Researcher: The target is a KaiC-like domain-containing protein from Halobacteriales.

Target sequence: MRRSETDETGALEFERTLQRLKREGCNLLLVGSVPDSVLSAASRKLFGDPEERRFRVAVLSGTPRTVVYERLPTAALDETATVISHDGVSIPPHISAPVVDVDSGIRELTSSISETITSFEGSRNFQPGELRFGLDSLGSMLTRYDPTLVRQFLGIVGGQVRGANGMGHYVLPRPYDHELVTALEPLFDGVIEYRVEAGREERWHFPHHDLRSPWLPL

Starting minibinder: SREEAQAEMSALIDEAARALEAGERKRFRRPFNEAMVRLFELFEGYSLALLRRLFALGERYGPRFFRFYVYGFPTDDEEDQAFVARLEREQ

This is the structural model for those sequences.
């Protein structure tokens, strides 16, 4: 029976890849044609345990107002987090974390993100995975901006997150087989696919390793 | 002005290069990232020469670090295309 040996080898390679991404930092594309609540829960998970001290940058573009609390629970909304509201996204007036409104454009958004990450790091370096970055959503940005500008934005932001050994996630509410996902996939260290079957499930794709996880519970 | 912005970018690139030559990887990232932001701010007027200097520094610093930046910036130069292809193979 070869199945158990193959399963152990594949599972070991998957876990080894996950551990490397957590150690070195990564940029992850989150995809799926699922209710917003599923992608919100996914983003919340990737921001990490709210009781653990991390530096969190949440960029909201075209998202519903209530999403802030679904991404960053109250315990994580303090001086170690920054919420960047792009293009008129309303943020509740009583959150503790600093809020930065960027209404001008993608270039100013890029500068604001870069300044925020630089300010959090200061004269020290982040520990692996200490920086958590989230963008919700690329869908909204691709509606507003020329794809070339969005790719350049992703290049700079993703590069800074990766260089800081941080973990970035970028929400694109499209099915995995959508042409935009195919076009963007090479840029990311992993693509996480979401679906709702018996429950909310995720499947990891590691395009640079030709590796795919089984469907796992969210 | 455009000339002032290009001089500022060149100074940031020189600072990143000095950090790289000194083996000071932590000192490299800030001026490199700032130069990339300035290049994006001036995209319609940026110099390909400055972009290529940044690409060379990024590759020397670390291909996995730099791969993300390269994907975002179009190039139709054969040397740049071969460079991008190599980065994609190396992961």
């Amino acid at each position: 029976m070869r199945r158990s040996e193959t399963d152990e080898t594949g599972a070991l390679e998957f876990e080894r890849t996950l551990q490397r991404l957590k150690r070195e930092g990564c940029n992850l594309l989150l995809v799926g044609s699922v209710p917003d609540s599923v992608l919100s829960a996914a983003s919340r998970k990737l921001f990490g345990d709210p009781e653990e001290r991390r530096f969190r940058v949440a960029v909201l573009s075209g998202t519903p107002r209530t999403v802030v609390y679904e991404r960053l629970p109250t315990a994580a909304l303090d001086e170690t987090a920054t919420v960047i509201s792009h293009d008129g996204v309303s943020i509740p007036p009583h959150i503790s974390a600093p809020v930065v409104d960027v209404d001008s454009g993608i270039r100013e958004l890029t500068s604001s993100i870069s300044e925020t990450i630089t300010s959090f790091e200061g004269s020290r370096n982040f520990q692996p995975g200490e920086l958590r970055f989230g963008l919700d959503s690329l869908g909204s940005m691709l509606t507003r901006y020329d794809p070339t500008l969005v790719r350049q934005f992703l290049g700079i932001v993703g590069g800074q997150v990766r260089g800081a050994n941080g973990m970035g996630h970028y929400v694109l509410p499209r099915p995995y087989d959508h042409e935009l996902v195919t076009a963007l996939e090479p840029l990311f260290d992993g693509v996480i696919e979401y679906r709702v079957e018996a429950g909310r499930e995720e499947r990891w794709h590691f395009p640079h390793h030709d590796l795919r996880s089984p469907w796992l519970p969210l | 002005s455009r000339e002032e912005a290009q001089a500022e970018m060149s100074a940031l690139i020189d600072e990143a290069a000095r950090a790289l030559e000194a083996g000071e990887r932590k000192r490299f990232r800030r001026p490199f990232n700032e130069a990339m932001v300035r290049l994006f701010e001036l995209f319609e007027g940026y110099s390909l020469a400055l972009l290529r200097r940044l690409f060379a520094l990024g590759e020397r610093y670390g291909p996995r670090f730099f791969r993300f930046y390269v994907y975002g910036f179009p190039t139709d130069d054969e040397e740049d295309q071969a460079f991008v292809a190599r980065l994609e193979r190396e992961q």

Modeller: All structures and binding outcomes here are computed predictions, not assay results.

Researcher: In binder helix 2, Arg29 forms a salt bridge with target Glu121 and hydrogen bonds with Asn125 and the Gly163 backbone. Does Arg29Glu gain or lose affinity?

Modeller: It loses predicted affinity. Glu29 only rests against Gly163, while binder Arg30 takes over Glu121. The reversed charge probably suits that acidic neighbour poorly.

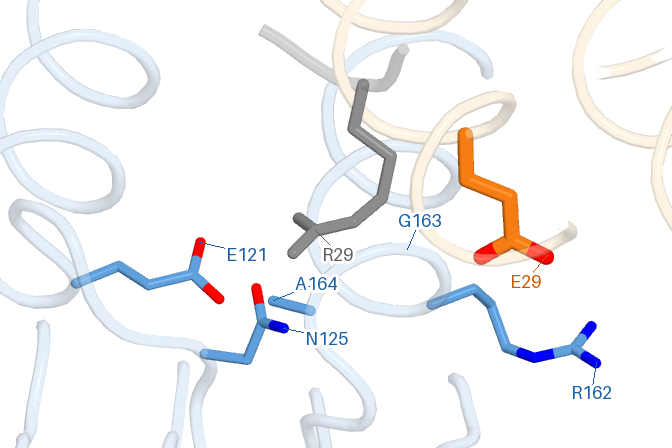
Arg29Glu, old side chain gray and new orange, with target Glu121, Asn125 and Gly163 in blue. Throughout, dashed lines are the polar contacts of just the one model drawn; the text follows the consensus of the predictions, so the two can differ.

Researcher: Phe68, in binder helix 4, lies against target Asn27, Gly155, Gly158, Gly159, Leu187 and Phe188. Could Phe68Ser cost some grip?

Modeller: No, the predicted grip tightens, and this mutant becomes the working design. Ser68 hydrogen-bonds to target Arg162, and binder Arg64 adds bonds to Arg162 and the target's Gly25 backbone. A polar group able to engage this patch may suit it better than phenylalanine.

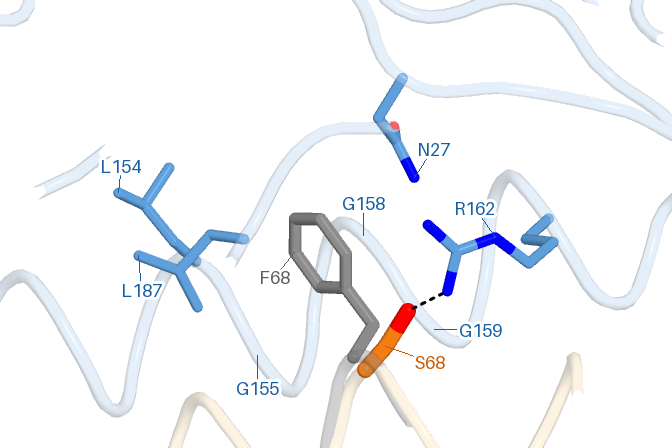
Phe68Ser with target Asn27, Gly158, Arg162 and Leu187.

Researcher: Ser68Lys replaces that serine bonded to Arg162. How does it rank against the working design?

Modeller: The working design is predicted to bind far more strongly. Lys68 pairs with target Asp189, but binder Arg64 loses its bonds to target Glu24, Gly25 and Arg162. A long cation beside Arg162 probably unsettles that network.

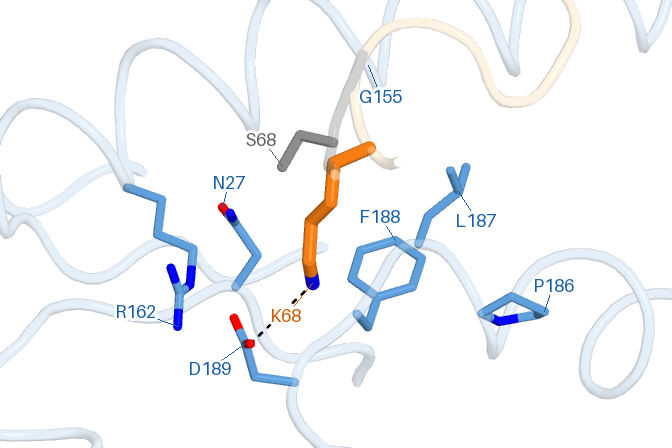
Ser68Lys with target Arg162 and Asp189.

Researcher: Binder Tyr71, in helix 4, touches target Pro186 and Leu187, and its backbone bonds to Arg151. Does Tyr71His compromise recognition?

Modeller: No, predicted recognition is essentially unaffected. Histidine keeps those contacts, suggesting that either ring serves. Tyrosine stays.

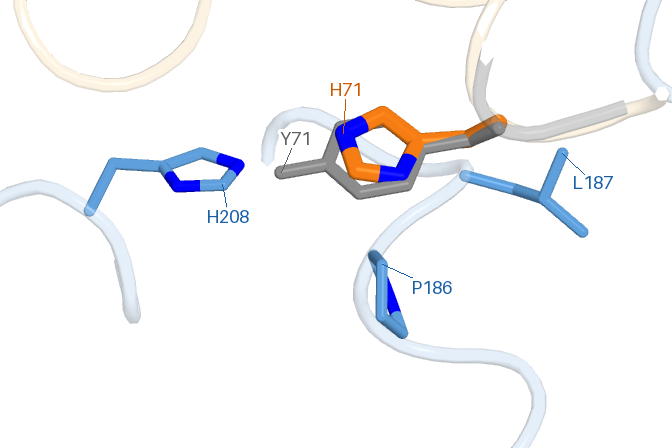
Tyr71His with target Pro186, Leu187 and His208.

Researcher: Binder Asn33, in helix 2, sits against target Gln160. Is Asn33Leu likely to hurt the interaction?

Modeller: Yes, it is predicted to hurt badly. No reliable bound arrangement emerges, so contacts cannot explain why, though the site may need a polar side chain.

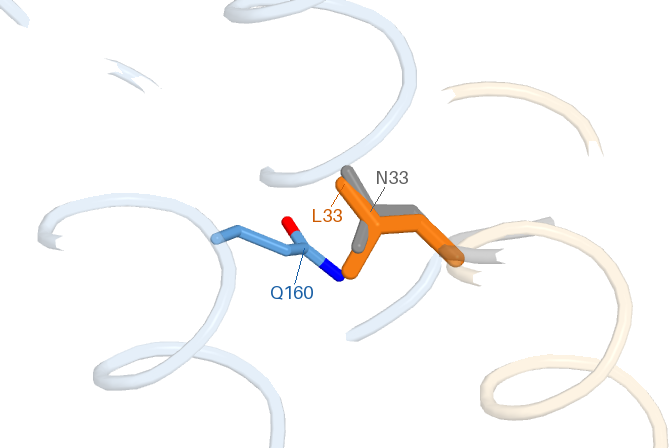
Asn33Leu with target Gln160.

Researcher: Tyr71Leu/Phe73Leu replaces the ring on target Pro186 and Leu187, plus a loop ring on target Gln152 and Ile156. Stronger binder, weaker binder or no change?

Modeller: Weaker, by prediction. Leu71 keeps target Arg151 and Leu187 but loses Pro186, and Leu73 has no lasting contact. Leucines may lack the rings' reach, though neither swap can be blamed alone.

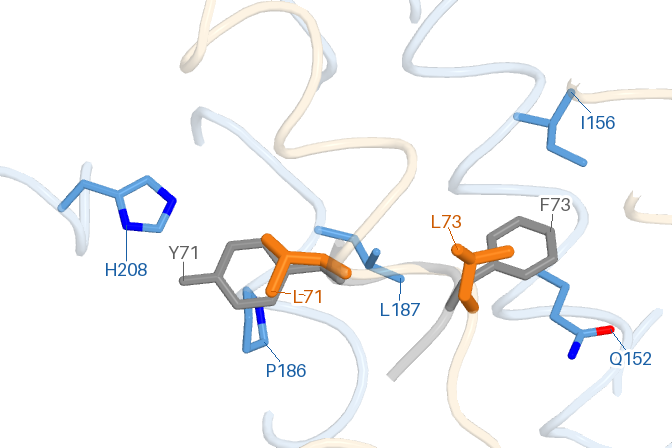
Tyr71Leu/Phe73Leu with target Gln152, Ile156, Pro186 and Leu187.

Researcher: Binder Glu90, in helix 5, has no regular target partner. Does Glu90Asn gain or lose affinity?

Modeller: Neither, as modelled. Asn90 meets target His178, Glu179 and Leu180, hydrogen-bonding to Glu179, but these contacts apparently add little. The swap is not kept.

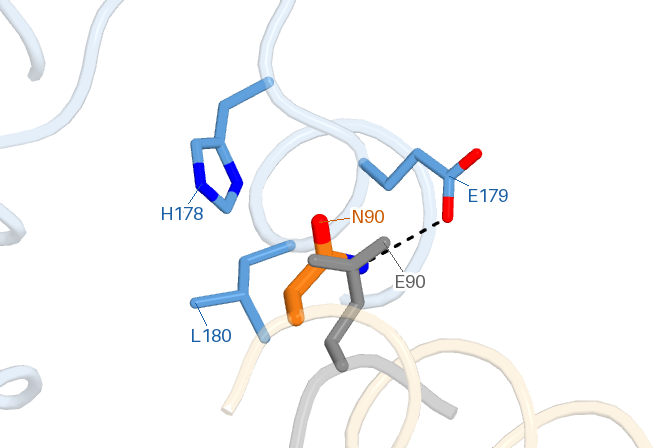
Glu90Asn with target His178, Glu179 and Leu180.

Researcher: Pro74, in a binder loop, leans on target Arg151. Could Pro74Gln loosen the grip?

Modeller: No, the predicted grip stays about the same. Gln74 only grazes Arg151, so that contact seems dispensable. Proline remains.

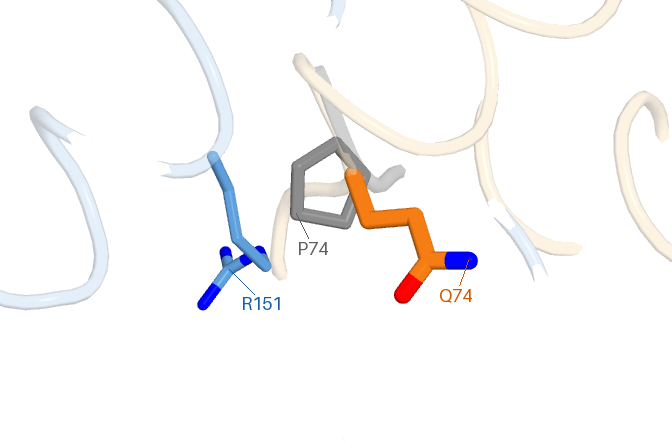
Pro74Gln with target Arg151.

Researcher: How does Glu90Ala, at that unengaged helix 5 position, rank against the working design?

Modeller: They look equivalent in the predictions, and Glu90 stays. Ala90 touches target Glu179 and Leu180, and binder Leu87 reaches target Leu184, again without evident benefit.

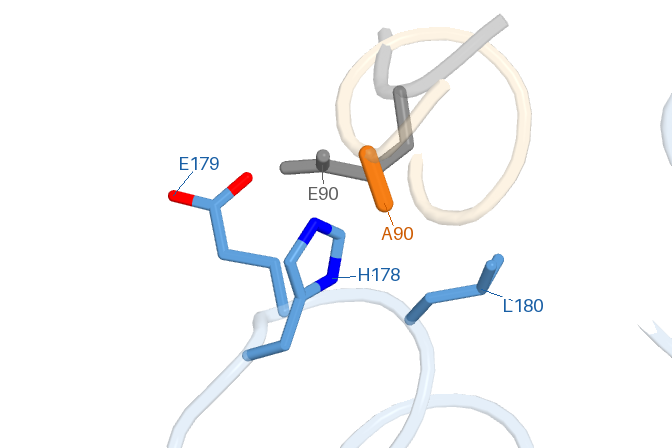
Glu90Ala with target His178, Glu179 and Leu180.

Researcher: Binder Phe83, also in helix 5, makes no lasting target contact. Does Phe83Gln compromise recognition?

Modeller: No, computed recognition is about the same. Gln83 also stays off the target, and the swap is left behind.

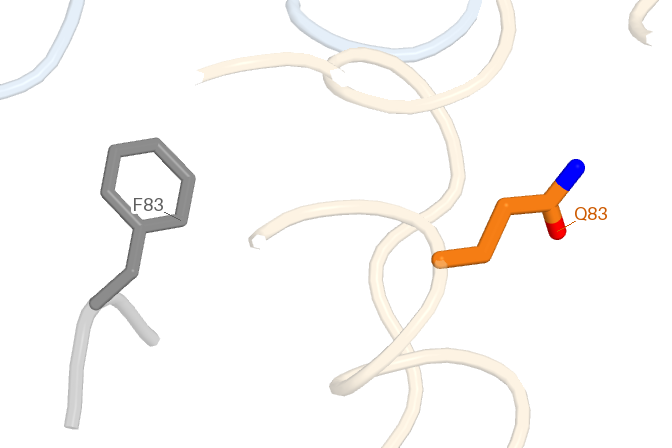
Phe83Gln, with the old binder laid onto the new pose.

Researcher: Binder Pro31 lies in helix 2 without a consistent target partner. Is Pro31Leu likely to hurt?

Modeller: No, it is predicted to help, and it joins the working design. Leu31 stays off the target too, but binder Asn33 gains hydrogen bonds to target Ser114 and Gln160, and binder Phe43 meets target Arg107. Proline interrupts helical hydrogen bonding, so replacing it may seat the helix better.

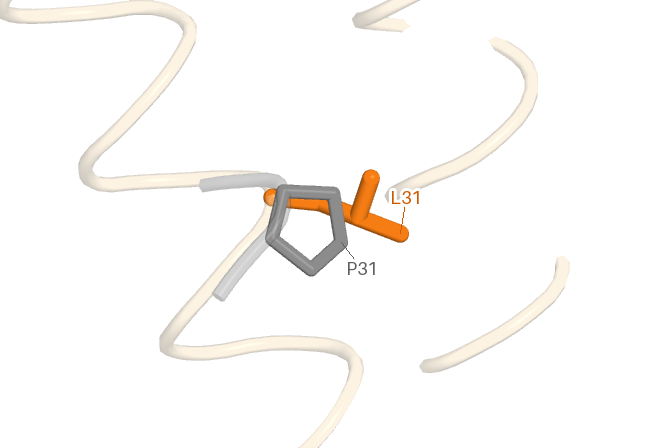
Pro31Leu, with no target residue near enough to draw.

Researcher: Binder Glu41, in helix 2, hydrogen-bonds to target Ser111. Is the Glu41Asp mutant stronger, weaker or unchanged?

Modeller: No real change is predicted. The shorter aspartate loses that bond and just brushes target Arg107, suggesting the bond matters little. Glu41 stays.

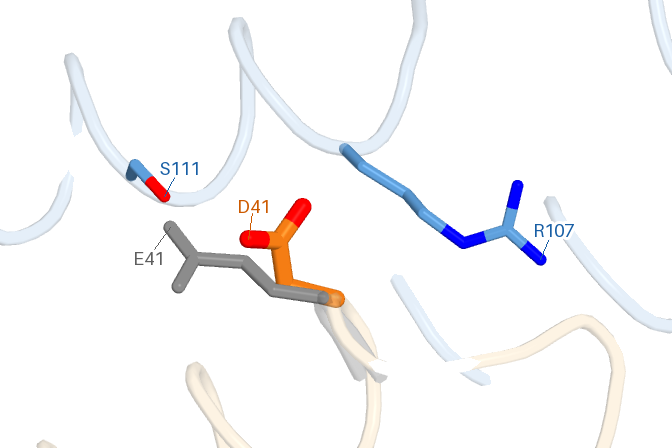
Glu41Asp with target Arg107 and Ser111.

Researcher: Binder Arg89, in helix 5, has no stable hold on the target. Does Arg89Ile gain or lose affinity?

Modeller: Neither gain nor loss is predicted. Isoleucine finds no partner either and is not carried forward.

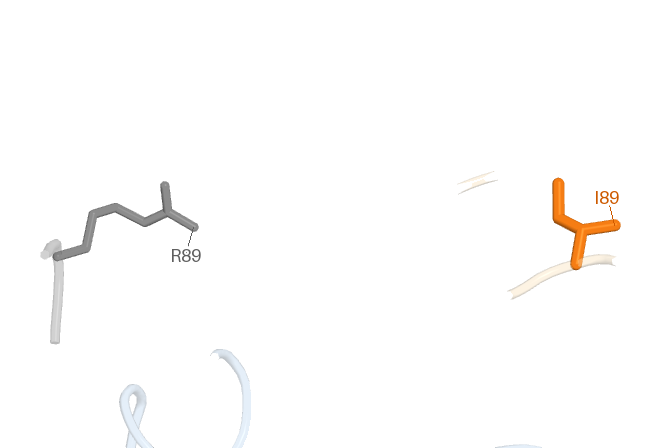
Arg89Ile, with the old binder overlaid on the new pose.

Researcher: The binder's loop residue Phe43 touches target Arg107, and its Ser68 now rests on target Gly158. Could Phe43Ala/Ser68His cost some grip?

Modeller: No, the modelled grip holds level, and neither swap is kept. Ala43 scarcely reaches Arg107. His68 lies against target Gly158, Gly159 and Arg162 and hydrogen-bonds to Asn27 and the Leu187 backbone. A polar ring seems to fit, although the swaps could offset each other.

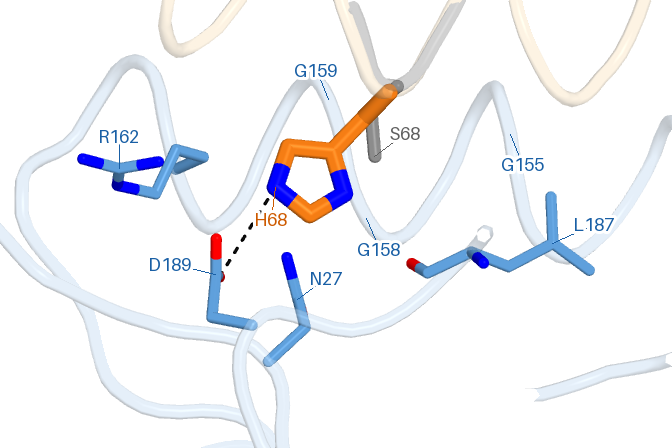
Ser68His with target Asn27, Gly158, Gly159, Arg162 and Leu187.

Researcher: Binder Arg64, in helix 4, forms a salt bridge with target Glu24 and bonds to the Glu24 and Gly25 backbones, close to the target's positive Arg20 and Arg162. How does Arg64His rank?

Modeller: Level with the working design in predicted binding, so arginine stays. His64 keeps those backbone bonds, and relief from charge repulsion may balance the lost salt bridge.

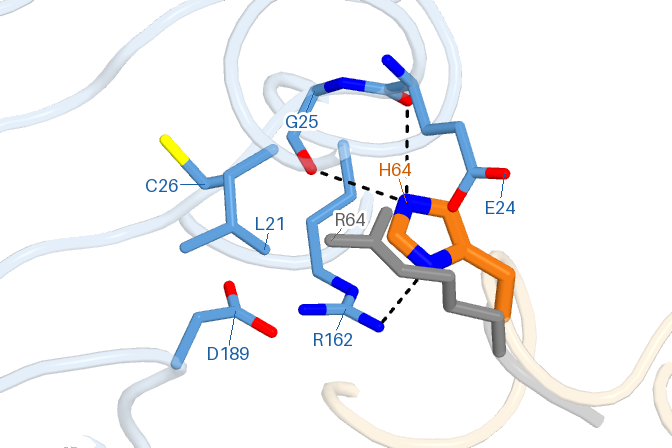
Arg64His with target Glu24, Gly25 and Arg162.

Researcher: Phe43Gly/Asp80Ile removes the loop ring on target Arg107 and changes a helix 5 residue lacking regular target contact. Does it compromise recognition?

Modeller: No, predicted recognition improves, and both swaps enter the working design. Gly43 hardly meets Arg107 and Ile80 remains off the target, so contacts don't explain the gain, and neither swap can be credited alone.

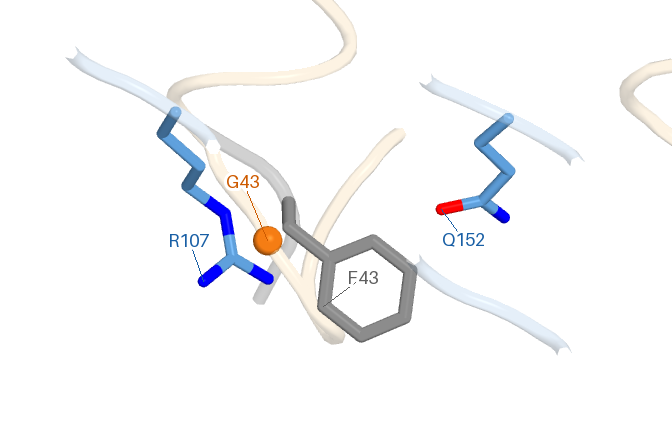
Phe43Gly with target Arg107 and Gln152.

Researcher: Binder Arg29 bonds to the target's Gly163 backbone, while Gly72, in binder helix 4, skims target Arg151, Gln152, Gly155 and Leu187. Is Arg29Gln/Gly72Trp stronger, weaker or unchanged?

Modeller: Far weaker, by prediction. Gln29 touches Gly163 without the bond. Trp72 bonds to the Gln152 backbone and meets target Ile156, while binder Lys26 changes partners. The lost arginine, the added bulk or both may shift the binder.

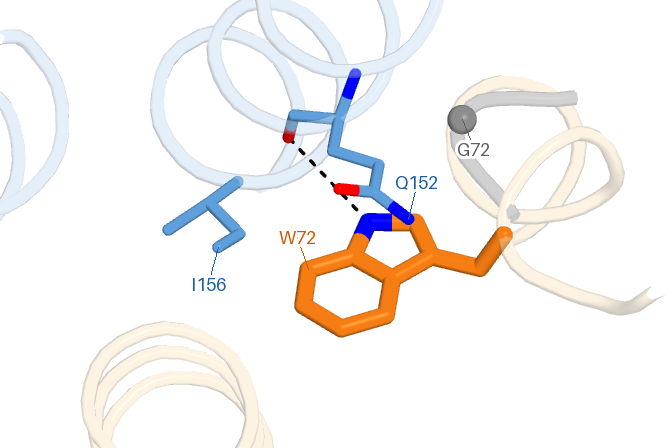
Gly72Trp with target Gln152 and Ile156, the old binder laid onto the new pose.

Researcher: Which design is best overall?

Modeller: The Pro31Leu/Phe43Gly/Phe68Ser/Asp80Ile mutant, predicted to bind far better than the start, with a confidently modelled interface.

Its sequence: SREEAQAEMSALIDEAARALEAGERKRFRRLFNEAMVRLFELGEGYSLALLRRLFALGERYGPRFFRSYVYGFPTDDEEIQAFVARLEREQ

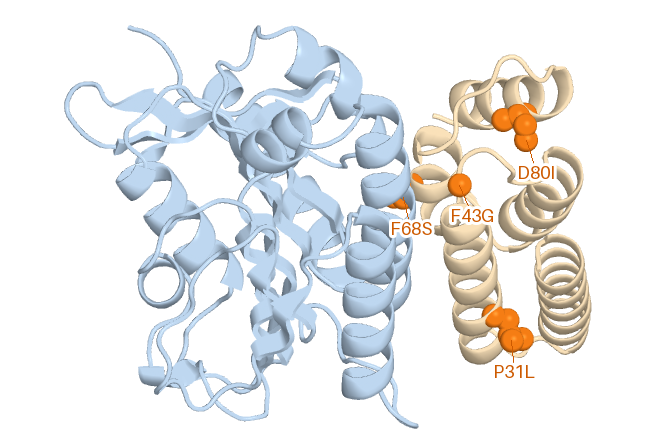
The final complex, target pale blue and binder pale orange, with side chains that differ from the start as orange spheres.

Researcher: What does this target want from a binder?

Modeller: The predictions favor an interface carried by helices 2 and 4. Binder Phe40 nestles among target residues including Ile106, Leu149, Phe153 and Ile156, and binder Met36, Tyr69 and Phe73 also cover Ile156. Of these, only Phe73 is varied here.

Around that hydrophobic centre, they favor binder Arg29 and Asn33 for polar bonds, arginine or histidine at 64, serine or perhaps histidine at 68, and keeping the pair of rings at 71 and 73. Leucine over proline at 31 is expected to help indirectly, and Gly43 with Ile80 is favored as a pair.

They disfavor glutamate at 29, leucine at 33, lysine or phenylalanine at 68, and the pairs Tyr71Leu/Phe73Leu and Arg29Gln/Gly72Trp. Extra contacts from position 90 bring no predicted gain.